Researcher: This site mixes greasy and aromatic side chains on loops with charged ones nearby, so a binder has to cover nonpolar surface without stranding a charge. The target is a DUF6197 family protein from Actinomadura rupiterrae: MKTSTILDRAADHLSKYGWIKGFLYSPGMSEPLDRRPCCLIGALNCAETGTPKRFGSDAPLEALARHLDLDGDDAVDSRLLNWNDSDARTEEDVLAALRETAATEREAGR

The starting nanobody, numbered sequentially along its chain, is: QVQLQESGGGLVQAGGSLRLSCAASGRTSGIYAMGWFRQAPGKEREFVATVSWRSGNTVYADFVKGRFTLSRDNAKNMVYLQMNSLKPEDTAVYYCGAEVLVSGSSNRGFSYYWGQGTQVTVSS

Structure prediction before any mutation:
């Protein structure tokens, strides 16, 4: 599956089920994990693997980190989680990052 | 590789209070969320409350209705559940749970870890 497709599917997932900070998936709900509000990483897991407990490949994460200019020595998933969980972060920011990164990757043939 | 140890359970009369504690040890750097679940005899385990380790955001089950307050101490890897206005229906074994990010070389994900539980009994 192309990186651009995974990123677009993650944005679709967040739009449908909702976005949260601080948890991979919203706790305390009866719905299955893949039908709950989730953070950026939770949405990418669902979009790429179809299994909410398992992280997908690094390519979508690295593309997002490049787009967002998230430098550092930490693992890319940690850098994205810190970005997702920032006090100023909004759902609009996350959806825009996913869609804009998807567009960049699509133009590159990825 | 995360171990969770609950304490603070006991017997209390209806209307009383208890404070539960949970200490995390082992490879705690991956903790993303911690909180409490409970299981009454003959019932399924149910969600009570959790707190995000990074943000401090808390989520409570609807039945809590402001009676319980979850707090955390990241430096000590502790969470606390202050339970006030206890009712007989709150009688259960209370389990501490943690959502832990699994970091490693090849496969990343997350796991839930559980403590052994602490009994809370509320008499009428």
């Amino acid at each position: 599956m192309k990186t651009s497709t995974i990123l677009d599917r993650a944005a679709d997932h967040l739009s449908k089920y909702g976005w949260i900070k601080g948890f991979l998936y919203s706790p305390g709900m009866s719905e299955p994990l893949d039908r709950r509000p989730c953070c950026l990483i939770g949405a990418l897991n669902c979009a790429e693997t179809g299994t909410p407990k398992r992280f997908g490949s690094d390519a979508p994460l690295e593309a997002l980190a490049r787009h967002l200019d998230l430098d550092g020595d930490d693992a890319v998933d940690s850098r994205l989680l810190n970005w997702n969980d920032s006090d100023a972060r909004t759902e609009e920011d996350v959806l825009a990052a996913l869609r804009e990164t998807a567009a960049t990757e699509r133009e590159a043939g990825r | 590789q995360v171990q969770l140890q609950e304490s603070g359970g006991g017997l209390v009369q209806a209307g009383g209070s208890l404070r539960l504690s949970c200490a995390a040890s082992g490879r705690t750097s991956g903790i993303y969320a911690m909180g409490w679940f409970r299981q009454a005899p003959g019932k399924e385990r149910e969600f009570v409350a959790t707190v995000s380790w990074r943000s401090g955001n808390t989520v409570y089950a609807d039945f809590v209705k402001g009676r319980f307050t979850l707090s955390r101490d990241n430096a000590k890897n502790m969470v606390y559940l202050q339970m006030n206005s206890l009712k007989p229906e709150d009688t259960a074994v209370y389990y501490c749970g943690a959502e832990v990010l699994v970091s490693g070389s090849s496969n990343r994900g997350f796991s839930y870890y559980w403590g052994q539980g602490t009994q809370v009994t509320v008499s009428s």

Modeller: Nothing here has been made or assayed, so structures and outcomes alike are predictions. Each variant is compared with the reference, the best design up to that point.

Researcher: What does Ser55→Ile/Ser111→Glu do?

Modeller: Predicted binding is improved, and this becomes the reference. In CDR2, Ser55 only grazes the target's Gly22, whereas isoleucine packs against Lys21, Gly22 and Asp85. That aspartate also trades a hydrogen bond from binder Tyr32 for a salt bridge with binder Arg54. Position 111 in CDR3 makes no lasting contact either way, so isoleucine is the likelier cause, though it is not isolated.

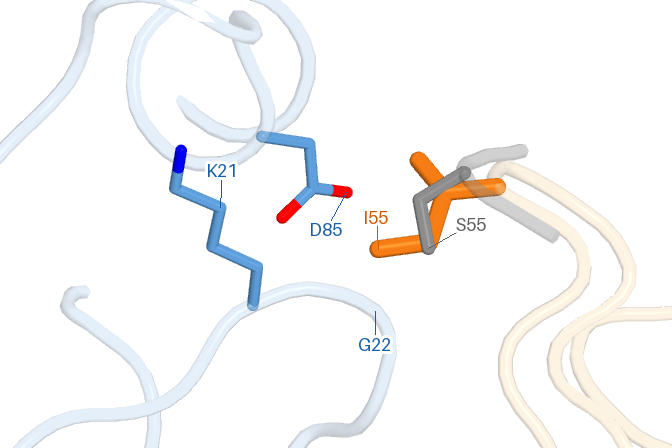
Ser55→Ile beside target Lys21, Gly22 and Asp85, with the old side chain gray, the new one orange and the target blue. Dashes in these pictures mark polar contacts in a single prediction; the text follows the consensus of the predictions, so the two can differ.

Researcher: And Tyr112→Lys, in CDR3?

Modeller: The ranking is about level, so the reference stays. Tyrosine rests against the target's Lys53, while lysine, a like charge, finds no partner. Binder Arg108 and Phe110 also lose backbone hydrogen bonds, at surprisingly little cost.

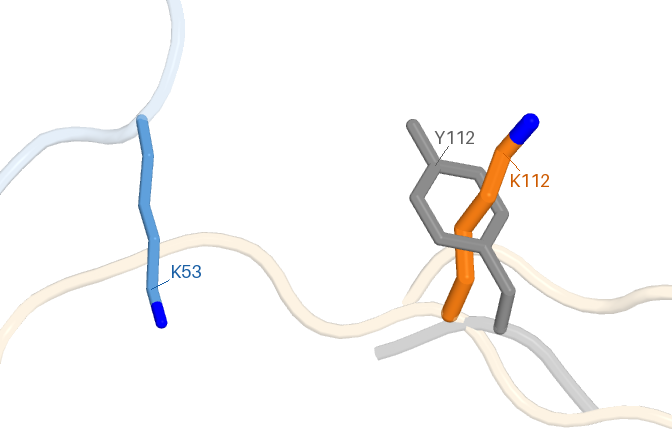
Tyr112→Lys near target Lys53.

Researcher: How about Tyr32→Arg/Arg108→Gly?

Modeller: It ranks lower. In CDR1, Arg32 gains a salt bridge to the target's Asp85 but gives up tyrosine's packing on Gly22 and Phe23, and binder Arg54 loses its own bridge. In CDR3, glycine cannot replace Arg108's salt bridges to target Asp58 and Asp77 or its packing on Phe55. Either mutation could be responsible.

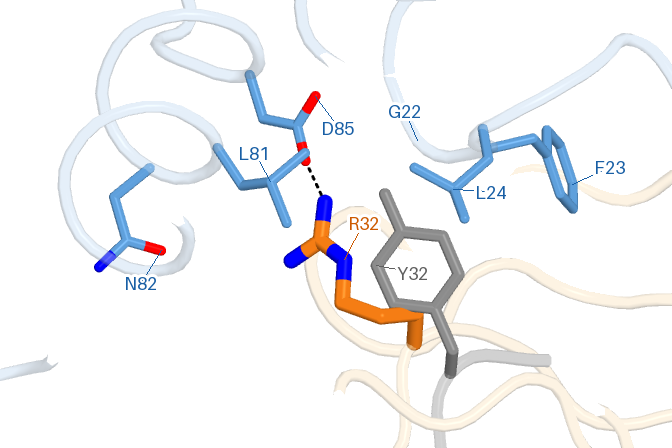
Tyr32→Arg among target Gly22, Phe23, Leu81 and Asp85.

Researcher: What about Phe110→Tyr, in CDR3?

Modeller: Predicted binding is essentially unchanged, and phenylalanine stays. Both rings lie on the target's Leu24, and the backbone hydrogen bond to Lys53 persists. Tyrosine's extra packing on Lys53 brings no evident benefit.

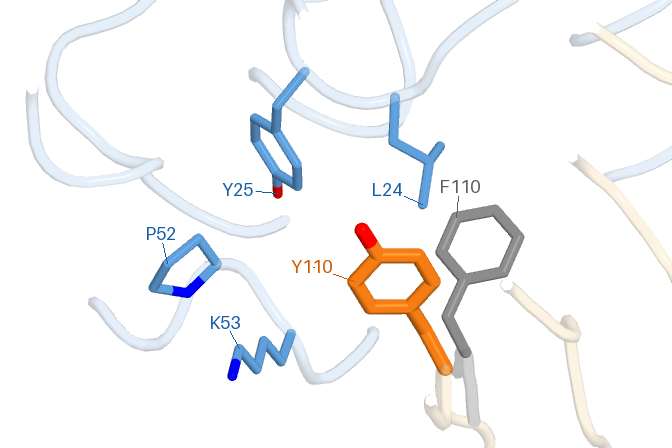
Phe110→Tyr beside target Leu24 and Lys53.

Researcher: And Tyr32→Val?

Modeller: It comes out roughly even and is not kept. Valine leaves the target's Gly22, Phe23 and Leu81 for Leu24, while binder Phe110 picks up Tyr25 and Lys53. The ring at 32 seems dispensable, which shifts suspicion for the earlier loss toward Gly108, although arginine at 32 may carry its own cost.

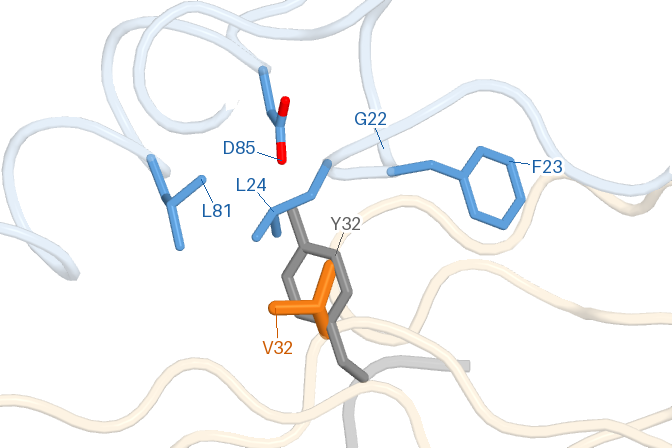
Tyr32→Val near target Gly22, Phe23, Leu24 and Leu81.

Researcher: What happens with Arg54→Pro, in CDR2?

Modeller: The prediction hardly moves, so the reference holds. Proline gives up arginine's packing on the target's Leu81, its hydrogen bond to Asn82 and its salt bridge to Asp85. Binder Tyr32 regains its hydrogen bond to Asp85, perhaps compensating.

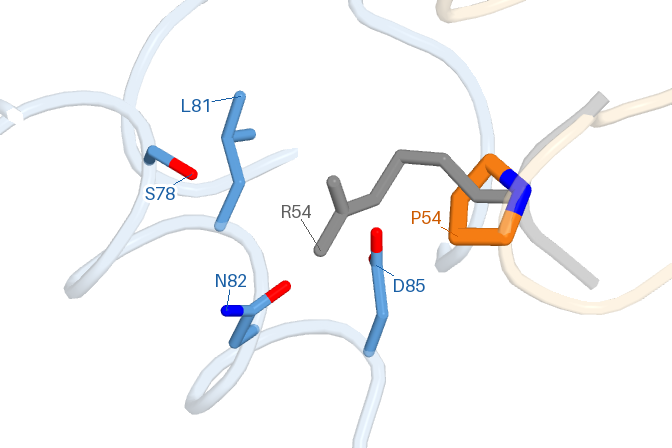
Arg54→Pro near target Leu81, Asn82 and Asp85.

Researcher: Take Val51→Tyr/Arg108→Lys.

Modeller: That pair is far inferior by the score. Lysine keeps the salt bridge to the target's Asp58 but loses Asp77 and the packing on Phe55. Arginine's broad, flat guanidinium probably spans the acids better. Yet the variant with glycine here suffers less, so Tyr51 may contribute. It only brushes target Phe23, as valine does, but its bulk could disturb CDR2.

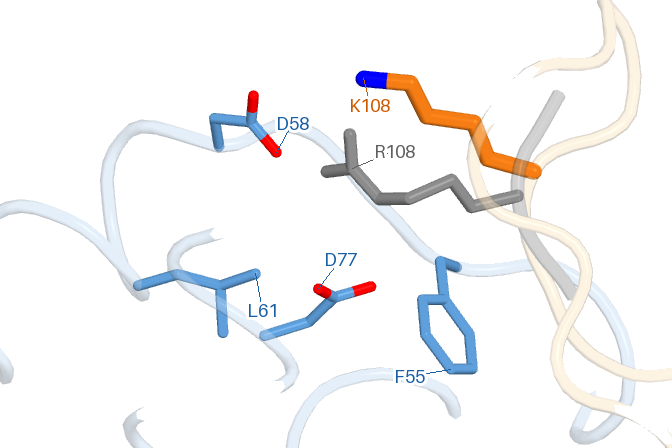
Arg108→Lys among target Phe55, Asp58 and Asp77.

Researcher: And Ser52→Met/Arg108→Val?

Modeller: It falls far behind in the prediction. No reliable binding arrangement emerges, so the new contacts are unknown. In the reference, CDR2's Ser52 hydrogen-bonds to the backbone of target Gly22 and nestles against Phe23. Methionine lacks that hydroxyl and valine cannot pair with acids, so both are suspects.

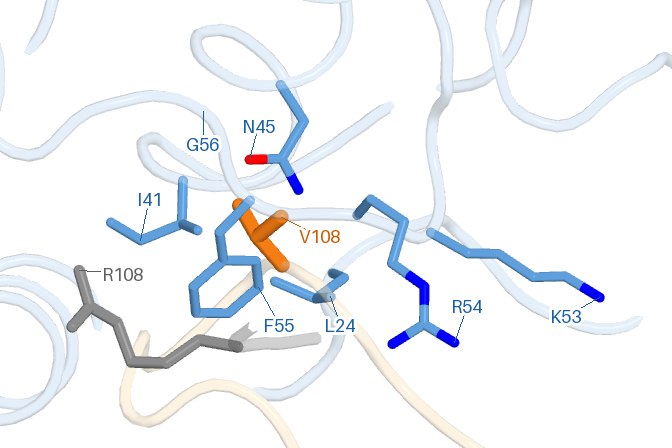
Arg108→Val, overlaid on the earlier design's pose, near target Lys53, Arg54 and Phe55.

Researcher: How does Arg54→Ser fare?

Modeller: The modelled interface improves, giving a new reference. Serine replaces the long charged side chain with a short hydrogen bond to the target's Asp85, and binder Tyr32 bonds to that aspartate too. Proline also restores the tyrosine's bond without a gain, so serine's own hydroxyl plausibly makes the difference.

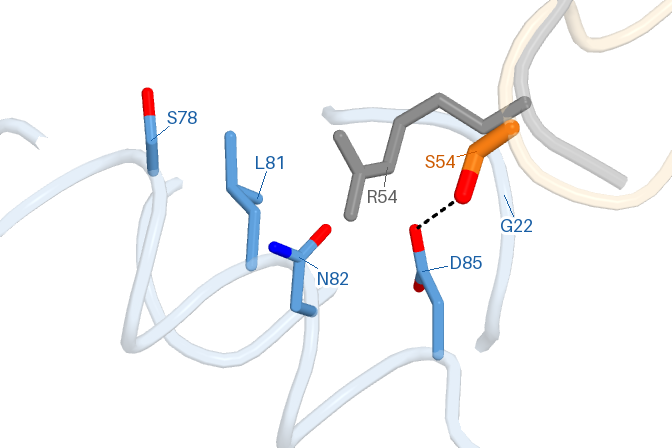
Arg54→Ser near target Leu81, Asn82 and Asp85.

Researcher: What of Val51→Gly/Phe110→His?

Modeller: Predicted binding is reduced. Histidine keeps the target's Leu24 but exchanges Tyr25 and Lys53 for Ile41 and Phe55, nonpolar neighbours that may suit a polar ring poorly. Glycine remains at the fringe of target Phe23 and might loosen CDR2. The two effects cannot be separated.

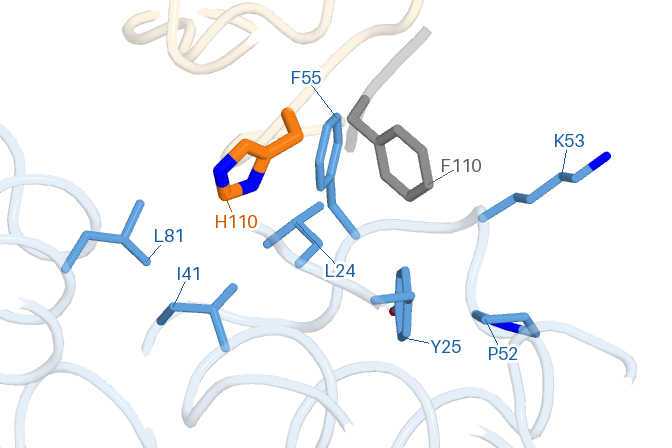
Phe110→His among target Leu24, Tyr25, Ile41, Lys53 and Phe55.

Researcher: And Ser52→Phe?

Modeller: It ranks much lower, with no trustworthy placement on the target. This mutation acts alone, so position 52 clearly matters to the prediction. A phenyl ring cannot hydrogen-bond to target Gly22 and probably does not fit where serine sits.

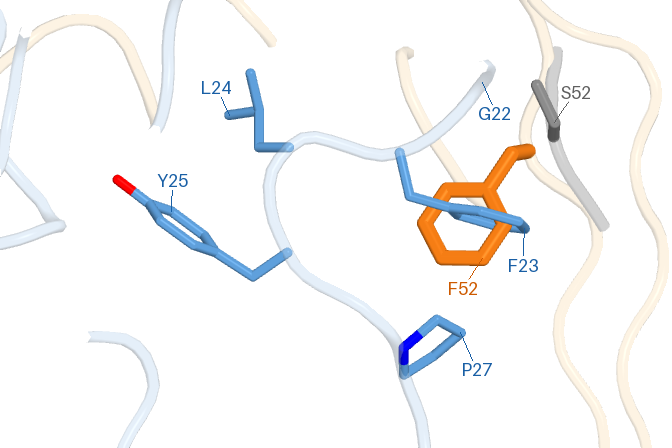
Ser52→Phe, overlaid on the earlier design's pose, beside target Gly22 and Phe23.

Researcher: What does Tyr112→Thr do?

Modeller: It comes out ahead in the prediction and becomes the reference. By this stage tyrosine merely skims the target's Leu33, whereas threonine hydrogen-bonds to Lys53. Binder Glu99 gains a salt bridge to the same lysine, and Phe110 adds packing on target Phe55. A short, neutral hydroxyl seems to accommodate Lys53 better than tyrosine or lysine does.

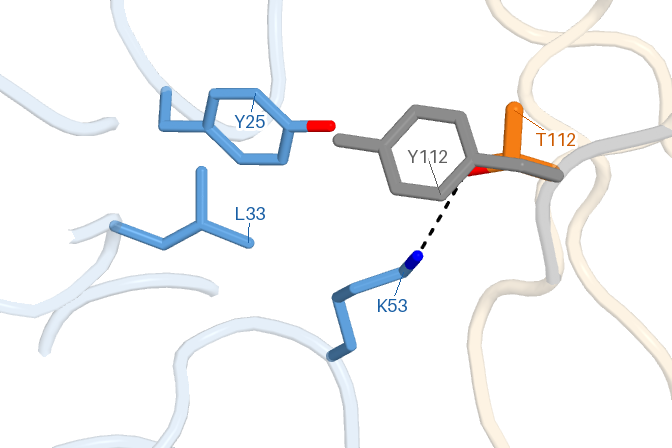
Tyr112→Thr near target Leu33 and Lys53.

Researcher: How about Ser52→Asn/Ile55→Thr?

Modeller: The modelled interface deteriorates sharply. Asparagine keeps the hydrogen bond to target Gly22 but loses Phe23, and threonine gives up isoleucine's packing on Lys21, Gly22 and Asp85. The bonds from binder Ser54 to Asp85 and Glu99 to Lys53 also vanish. Close fit appears to matter alongside hydrogen bonding, though neither mutation can be singled out.

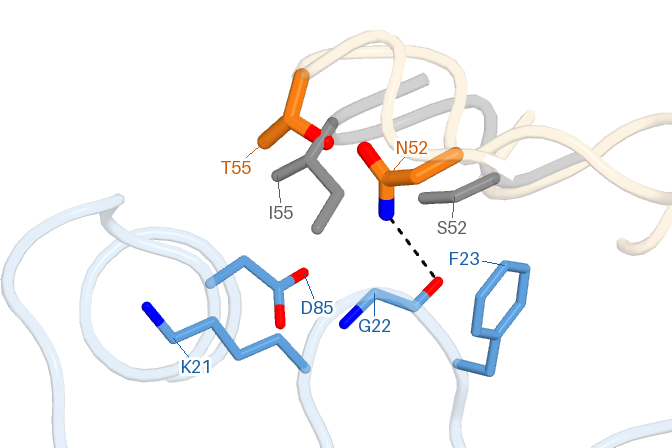
Ser52→Asn/Ile55→Thr beside target Lys21, Gly22, Phe23 and Asp85.

Researcher: And Ala33→Tyr, in CDR1?

Modeller: Predicted binding is greatly reduced. Both residues pack against the target's Phe23, so the contacts do not explain the drop. Crowding is a reasonable guess, given how much larger tyrosine is.

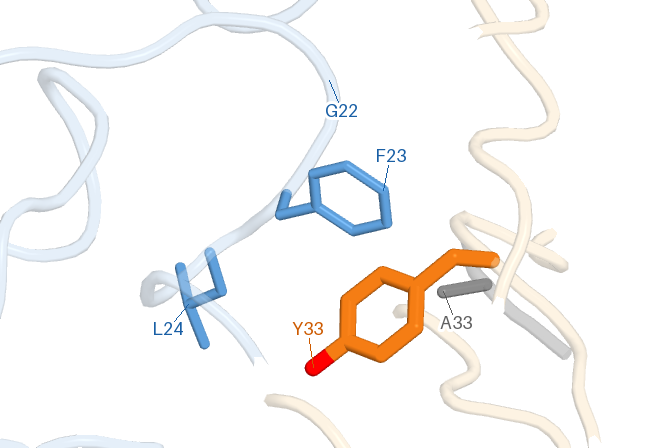
Ala33→Tyr beside target Phe23.

Researcher: What about Val51→Ile/Phe110→Tyr?

Modeller: This variant is inferior by the score. Tyr110 gains the target's Tyr25 but loses Phe55 and the backbone bond to Lys53. The salt bridges from binder Glu99 to Lys53 and Arg108 to Asp77 go too. Ile51, like valine, scarcely meets the target. Since Tyr110 is neutral in an earlier reference, either isoleucine or the changed surroundings could be responsible.

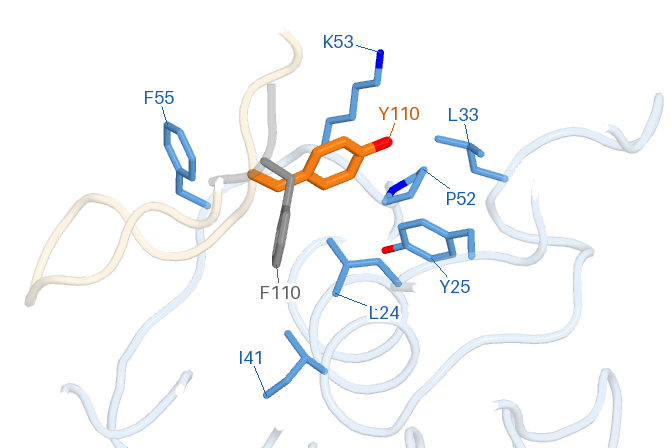
Phe110→Tyr among target Leu24, Tyr25, Lys53 and Phe55.

Researcher: And Leu101→Phe, in CDR3?

Modeller: It ranks lower. Phenylalanine keeps leucine's packing on the target's Phe55 and adds Asp77. A nonpolar ring may be an unwelcome neighbour for that carboxylate, but the contacts show no clear cause.

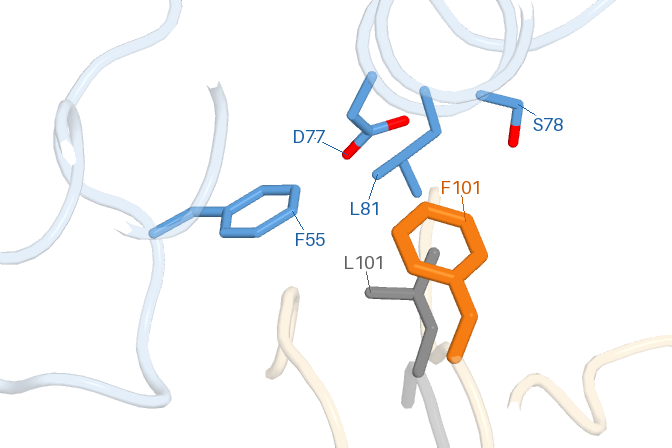
Leu101→Phe near target Phe55 and Asp77.

Researcher: Which design is best overall?

Modeller: The one carrying Arg54→Ser/Ser55→Ile/Ser111→Glu/Tyr112→Thr. It ranks far above the start, with a confidently predicted interface: QVQLQESGGGLVQAGGSLRLSCAASGRTSGIYAMGWFRQAPGKEREFVATVSWSIGNTVYADFVKGRFTLSRDNAKNMVYLQMNSLKPEDTAVYYCGAEVLVSGSSNRGFETYWGQGTQVTVSS

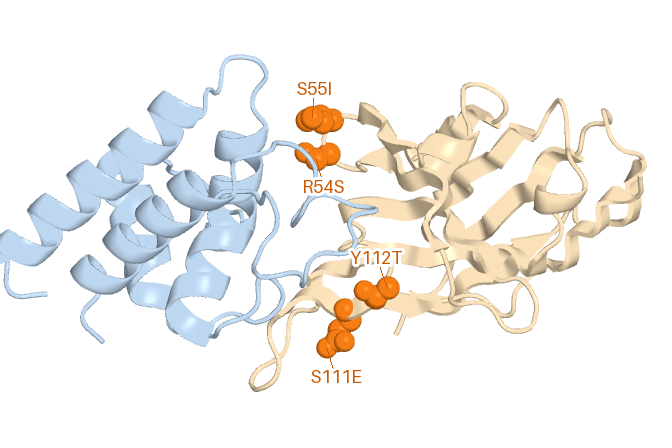
The final complex, with the target pale blue, the binder pale orange and side chains that differ from the start as orange spheres.

Researcher: So what does this target want from a binder?

Modeller: Around the target's Gly22 and Phe23, the predictions favor small residues, binder Ala33 and Ser52, and strongly disfavor aromatic bulk at either position. Binder Phe47, Thr50 and Val59 cover the adjoining Pro27, though no variant probes them. Near target Asp85 and Lys53, the predictions favor short hydroxyl side chains, Ser54 and Thr112, with Ile55 probably adding useful packing and Glu99 pairing with the lysine.

In CDR3, they favor Arg108 spanning target Asp58 and Asp77, Phe110 on Leu24, and leucine over phenylalanine at 101. Binder position 32 tolerates valine. Every variant replacing Arg108 or Val51 ranks lower, so both are safer left alone, although each is only ever changed alongside another mutation.